The target was a phage protein from Sporolactobacillus, or possibly one domain of it. Its binding site lay along an exposed strand edge running from I32 to R36, the loop that follows, and a neighbouring surface bearing F6, K7, E9 and F11.

Target sequence: MKTLTFKGEEFQAEKIIKTDSEVMGLVGSTVIFSFRGITDFSKFTLADGAEFDAEPASEEQQQIAEILLEQAKMKQDIATLKEASAGA

Starting design, a 69-residue minibinder: NNKKEVTLEIDVDRTKDGVVLRSIIEIKDGGDTRYVVYRVTLPASASNEEIGDAIQEAIKNYRRVRRAA

The two are predicted to dock like this:
Amino acid sequence: MKTLTFKGEEFQAEKIIKTDSEVMGLVGSTVIFSFRGITDFSKFTLADGAEFDAEPASEEQQQIAEILLEQAKMKQDIATLKEASAGA
Amino acid sequence: NNKKEVTLEIDVDRTKDGVVLRSIIEIKDGGDTRYVVYRVTLPASASNEEIGDAIQEAIKNYRRVRRAA
């Protein structure tokens, strides 16, 4: 387990992947946290001298990013629909 | 039931009208899934520090939701 730290907040995951635009934490194959659209990832640090899991080779990175993006997109769509149904 | 799964997704979207921060928290509790959506809009001129503070507030909200779940 690795620990991601941001402004004193801590997140734990088995793998923590950082790209140019996203930091995500995985347990098994499940993304348990993701941060997108952040321009200054220098404030996201790992505890105990751990390193971010390297971006995969460019082709594999693209495939992984597409899968995770679709998962996040589906979760976001579901949340929007439920919010519209409950809140409206 | 101690097998609740709570996931957090934070998306910062910079638009011409402002910086939109969206936080989606998914809570799986047994067979039930529910979502907590948190959104704040900052001025388009918001600094990286101001955006970072908004992210921290979303994380604090996530922690409150996780503890209550």

The binder's first strand paired with the target's edge through backbone hydrogen bonds from L8, I10 and V12. Its helix laid I55, I59 and Y62 against the target's phenylalanines, while D53 and R63 formed salt bridges to target K7 and E9. All structures and binding outcomes here were computed, and none was measured. Mutations always refer to the binder, and each mutant was made from, and compared with, the working design, meaning the best one up to that point.

Predicted affinity after V6L/I10T/N48L was greatly reduced. The model could not place this mutant reliably. Binder I10 had bonded to the backbone of target S34 and R36 and rested against F35, whereas V6 and N48 had only grazed the target. Threonine keeps the branched shape but adds a hydroxyl, which may have suited that aromatic neighbour poorly.

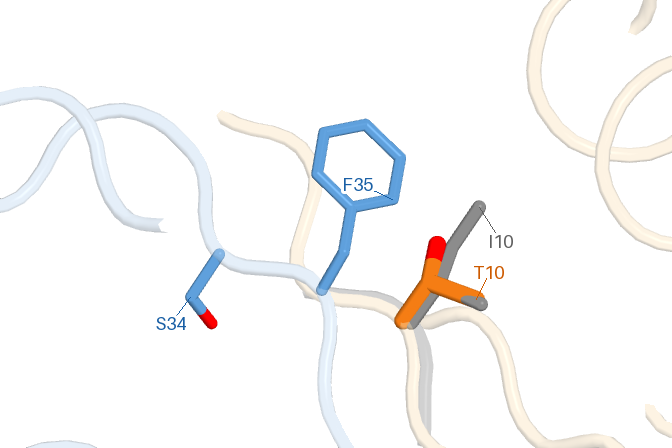
I10T overlaid on the earlier pose near target S34 and F35, with the old side chain gray, the new one orange and target residues blue. These views use one predicted model apiece and draw its polar contacts as dashes; the discussion ignores those that don't recur across predictions.

The computed outcome for L8E/E26D/R63Y was a large loss, with no dependable binding pose. Binder L8 had sat against target F11 and F35, an unfavourable place for a carboxylate, and tyrosine could not replace the salt bridge from R63 to target E9. Either could have been costly. Binder E26 had made no lasting contact.

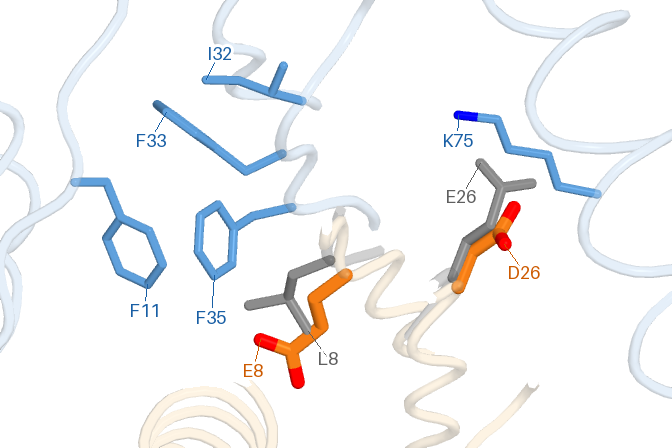
L8E and E26D overlaid on the earlier pose, with target F11, I32, F33, F35 and K75.

The E9F/I10A/Q56L/I59S mutant was predicted to be a far weaker binder. Its placement was uncertain. Binder I10 and I59 had both touched target F35, and I59 also reached F6, E9 and F11, so shrinking both probably hollowed out the hydrophobic centre. Q56L also gave up a hydrogen bond to the backbone of target K7, while binder E9 had been peripheral.

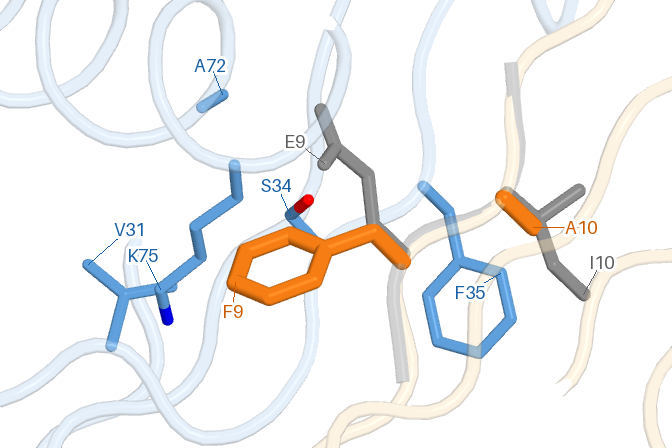
E9F and I10A overlaid on the earlier pose, with target V31, S34, F35, A72 and K75.

With V12I/Y35R, modelled binding was enhanced. Binder I12 kept valine's backbone bond to target R36 and its contact with G37. Binder R35 lost the tyrosine's contact with target I78, and L8 came away from target F35. These contacts did not explain the gain, although isoleucine may have filled the space slightly better. Both mutations entered the working design.

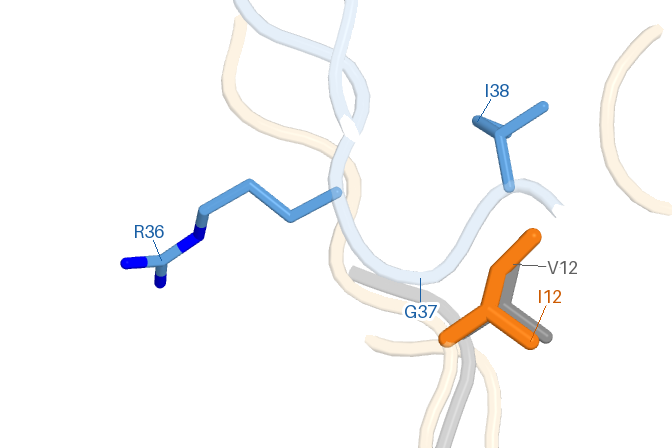
V12I beside target R36, G37 and I38.

Predicted affinity fell sharply after I59T/K60N/Y62Q, and no trustworthy complex emerged. Binder I59 and Y62 had together covered target F11, while K60 had only brushed target E9. Smaller, polar side chains probably left the aromatic patch poorly covered.

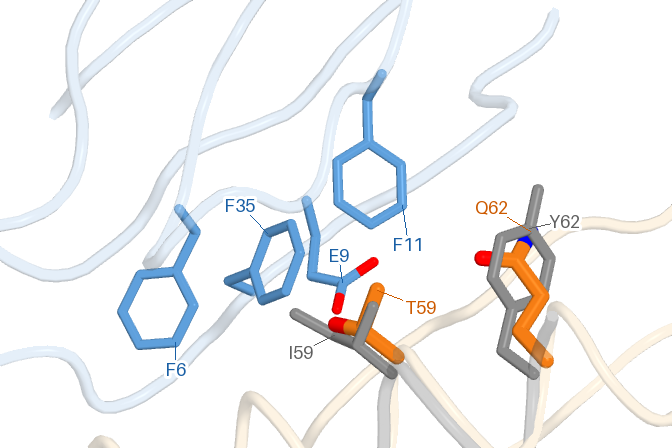
I59T and Y62Q overlaid on the earlier pose, with target F6, E9, F11 and F35.

For E5A/I12V/R14A/N48L, the modelled result was a heavy loss. The mutant found no reliable position. Binder E5 had been marginal, and valine at 12 had already supported strand pairing in the starting design. Suspicion therefore fell more on R14 and N48, which had touched target T39 and D40, since alanine and leucine offer that polar loop no side-chain hydrogen bonds.

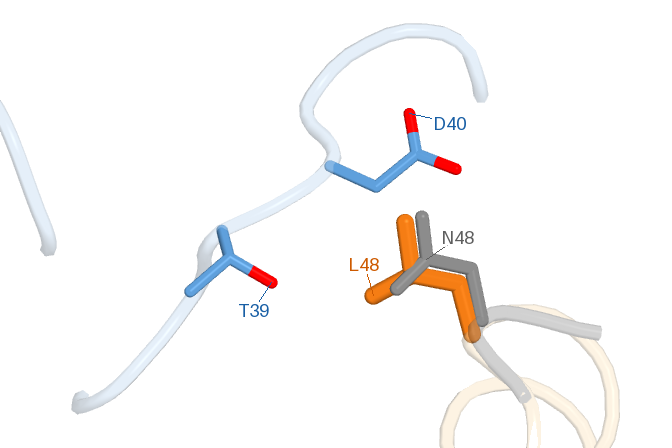
N48L overlaid on the earlier pose, with target T39 and D40.

The T7W/I10E/D11I mutant was expected to bind much more weakly. Its pose was unresolved. Glutamate at binder position 10 would put a charge against target F35, a plausible cause. Tryptophan also added considerable bulk where T7 had met target I32, and D11I removed an acid lying near target R36.

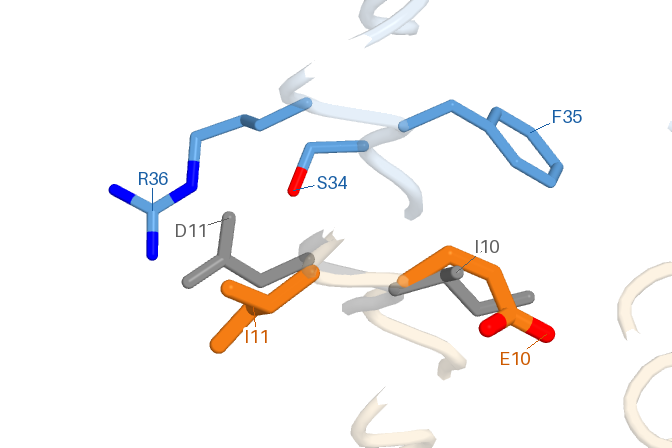
I10E and D11I overlaid on the earlier pose, with target S34, F35 and R36.

K28R/G52H/Q56L/R63K enhanced computed binding. Binder G52 had scarcely reached the target, but histidine lay against F6, D40 and K43 and hydrogen-bonded to the D40 backbone. Its polar ring seemed well suited to this border between aromatic and charged surfaces. Binder L56 traded glutamine's hydrogen bond for contact with both target K7 and E9. Binder K63 kept the salt bridge to target E9 and added a bond to the E10 backbone, while R28 stayed clear of the target. H52 made the most conspicuous new contacts, but it was never tested alone. All four mutations were carried forward.

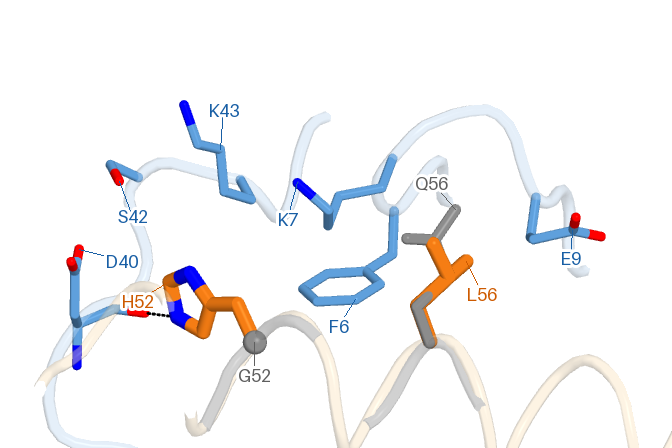
G52H and Q56L among target F6, K7, E9, D40, S42 and K43.

Predicted affinity after I10F/D11N/Y62R was much lower. Binder F10 retained the strand bonds and the contact with target F35, N11 settled against target R36, and L8 gained target F33. However, R62 abandoned target F11, and a salt bridge that binder E9 had by then formed with target R36 disappeared. Uncovering F11 was a likely cost, though a ring at position 10 may also have fitted badly.

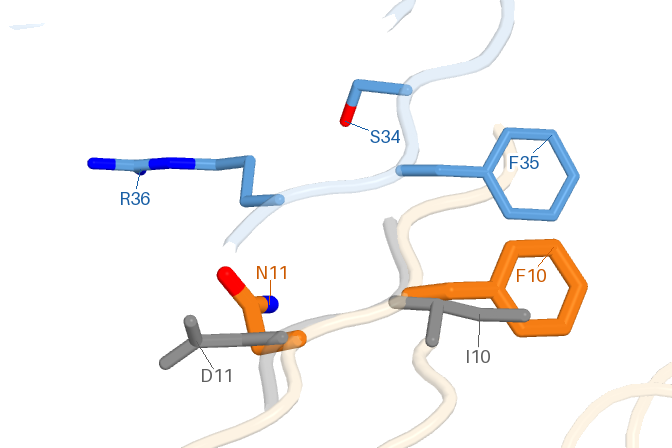
I10F and D11N near target S34, F35 and R36, with the old binder overlaid on the new pose.

The computed outcome of I10L/I12T/R14Q/I55L was a large loss. Strand pairing survived at binder positions 10 and 12, and L55 extended its reach to target I38 and F44. But Q14 lost the arginine's hydrogen bonds to target T39 and the G37 backbone, binder N48 left target D40, and L8 left target F11. Intact backbone pairing was apparently not enough when the surrounding side chains loosened their hold.

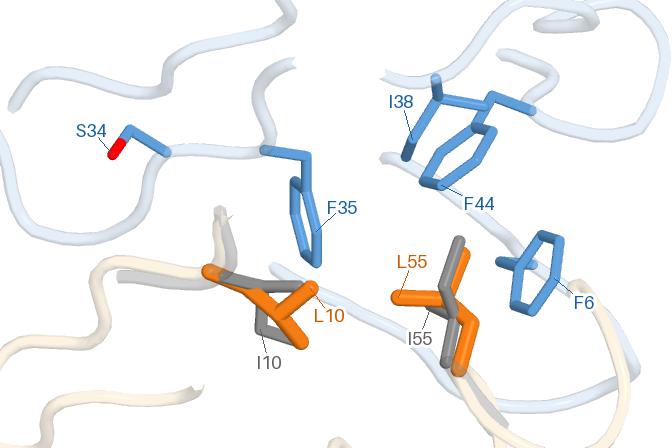
I10L and I55L with target F6, S34, F35, I38 and F44.

The L8Q/R14Y/D53Y mutant was modelled as a far weaker binder. It could not be positioned with any certainty. Each mutation disturbed a different anchor: binder L8 against target F11 and F35, R14 bonded to target G37 and T39, and D53 paired with target K7. Their separate costs could not be distinguished.

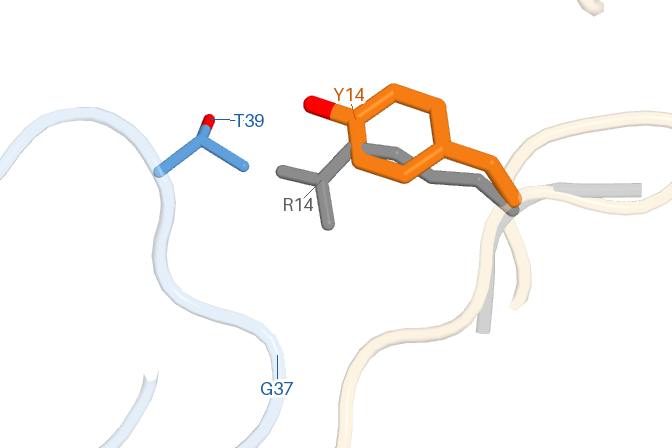
R14Y overlaid on the earlier pose, with target G37 and T39.

With E9A/T33V, predicted binding was essentially preserved. Alanine removed the salt bridge from binder E9 to target R36 and only skimmed S34, while binder position 33 stayed off the interface. The bridge therefore seemed dispensable, as solvent-exposed ion pairs often are. The working design remained unchanged.

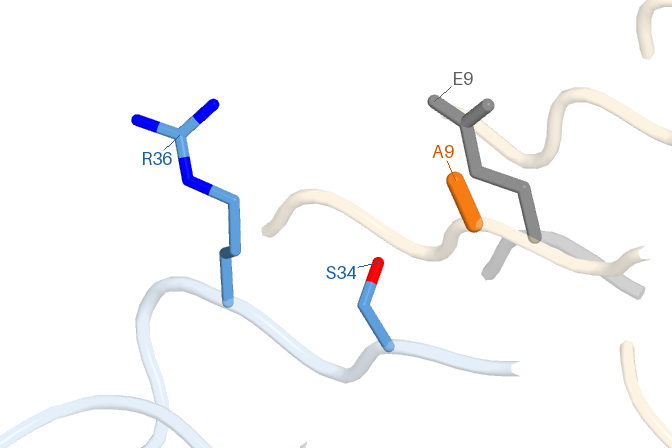
E9A beside target S34 and R36.

Modelled affinity after E9Y/I55V was reduced. Binder Y9 exchanged the bridge to target R36 for contacts with V31, S34, A65 and L68, and V55 still touched target F6 and F35. Binder T7 gained target V31 and I12 gained I38, but R14 no longer lay against T39. Since the bridge had appeared expendable, a shifted fit around the tyrosine or thinner packing by valine was the likelier cause.

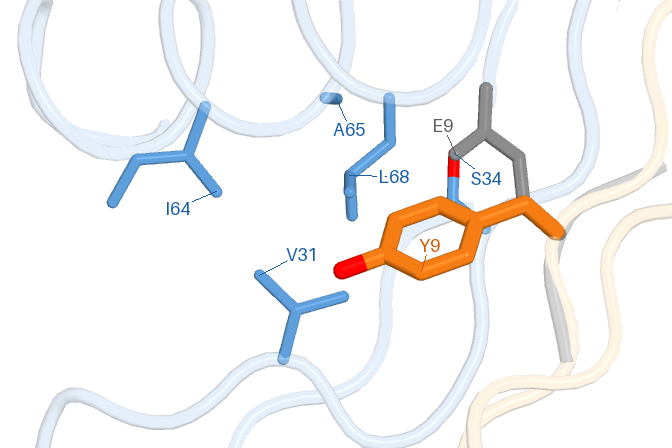
E9Y with target V31, S34, I64, A65 and L68, the old binder overlaid on the new pose.

G18A/E49S/I51V/I55M was computed to be a wash and was not kept. Only position 55 touched the target, where methionine held F6 and F35 and added I38. Meanwhile, binder D53 lost its bridge to target K7, and I59 lost target F35. A flexible hydrophobic side chain appeared acceptable at 55, with gains and losses perhaps cancelling.

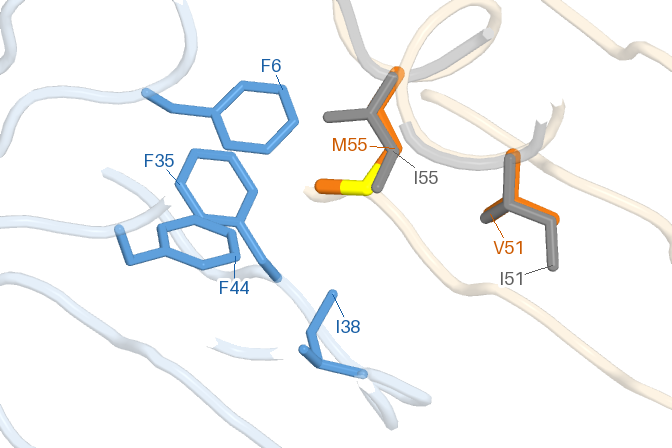
I55M and I51V with target F6, F35, I38 and F44.

The E5D/E9R/I10V/E49V mutant was predicted to bind about as well as the working design, which stayed in place. Binder R9 put a positive charge close to target R36 with no net penalty, again suggesting that the bridge mattered little. Binder V10 kept the strand bonds and the contact with target F35, plausibly because valine, like isoleucine, is nonpolar and beta-branched. Positions 5 and 49 made no sustained contact.

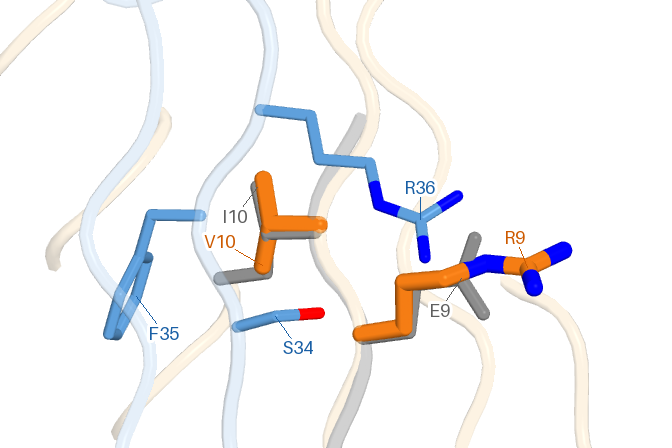
I10V and E9R beside target S34, F35 and R36.

With N1S/T33V/K63R, computed binding was enhanced. Binder positions 1 and 33 lay away from the target. The restored R63 made the same salt bridge to target E9 and backbone bond to E10 as lysine had, with less packing against E9. The contacts offered no clear reason for the gain. This mutant became the working design.

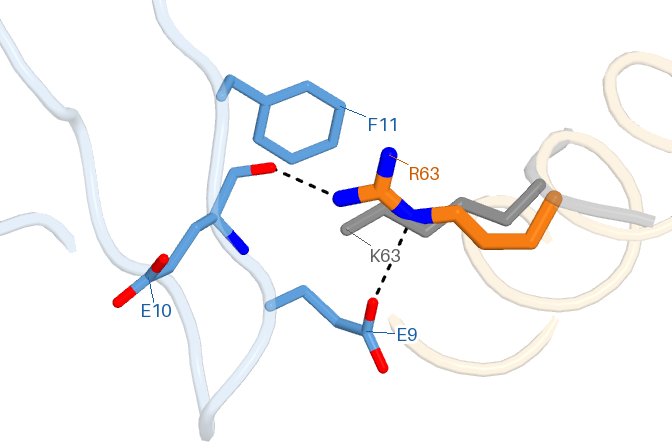
K63R beside target E9, E10 and F11.

Predicted affinity after T7W/I12W/R63L was greatly reduced, and the model settled on no credible pose. Tryptophans may have crowded the paired strands, where binder T7 had met target I32 and I12 had met G37. Leucine at 63 could also make neither of the arginine's polar links to target E9 and E10.

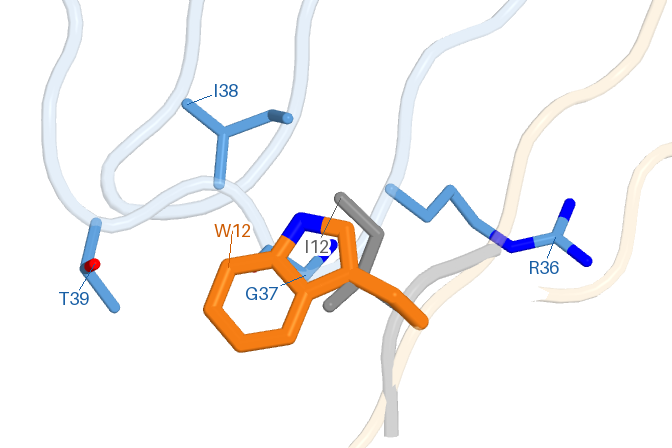
I12W overlaid on the earlier pose, with target R36, G37, I38 and T39.

For D13E/I55M/R63K, the modelled outcome was no real change. Binder M55 again added target I38, L8 picked up target F35, and K63 kept both polar links, while position 13 remained out of contact. This suggested that either basic residue could serve at 63. The mutations were not adopted.

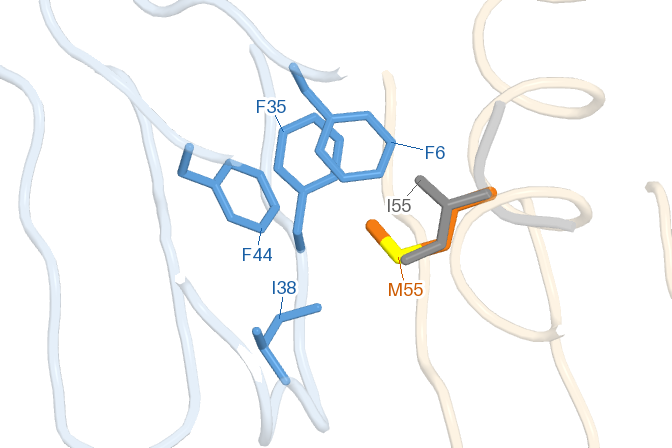
I55M with target F6, F35, I38 and F44.

The best design overall was the one reached with N1S/T33V/K63R. It differed from the start by N1S/V12I/K28R/T33V/Y35R/G52H/Q56L and was predicted to bind far better, with a confidently modelled interface.

Final design: SNKKEVTLEIDIDRTKDGVVLRSIIEIRDGGDVRRVVYRVTLPASASNEEIHDAILEAIKNYRRVRRAA

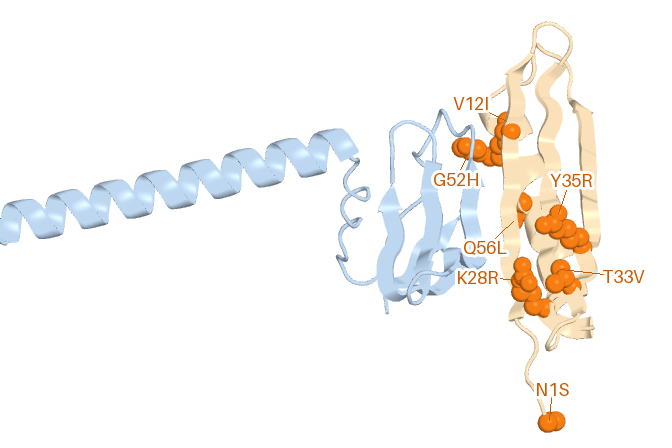
The final complex, with the target pale blue, the binder pale orange and side chains that differ from the start as orange spheres.

Overall, the predictions favoured a binder strand paired with target I32, S34 and R36 through positions 8, 10 and 12, with leucine at 8 and isoleucine or valine at 10 and 12. They favoured hydrophobic cover over target F6, F11 and F35, supplied on the binder's helix by isoleucine or methionine at 55, isoleucine at 59 and tyrosine at 62, with L56 alongside. At the rim, the preferred arrangement had binder R14, N48 and H52 hydrogen-bonding to the target's T39 and D40, and arginine or lysine at 63 facing target E9. The salt bridges from binder E9 and D53 seemed less important.

Because mutations always came in groups, the warnings were inferences. The predictions disfavoured polar or much smaller side chains against the phenylalanines, large aromatics at binder positions 7, 10 and 12, and removal of the polar anchors at 14, 48 and 63.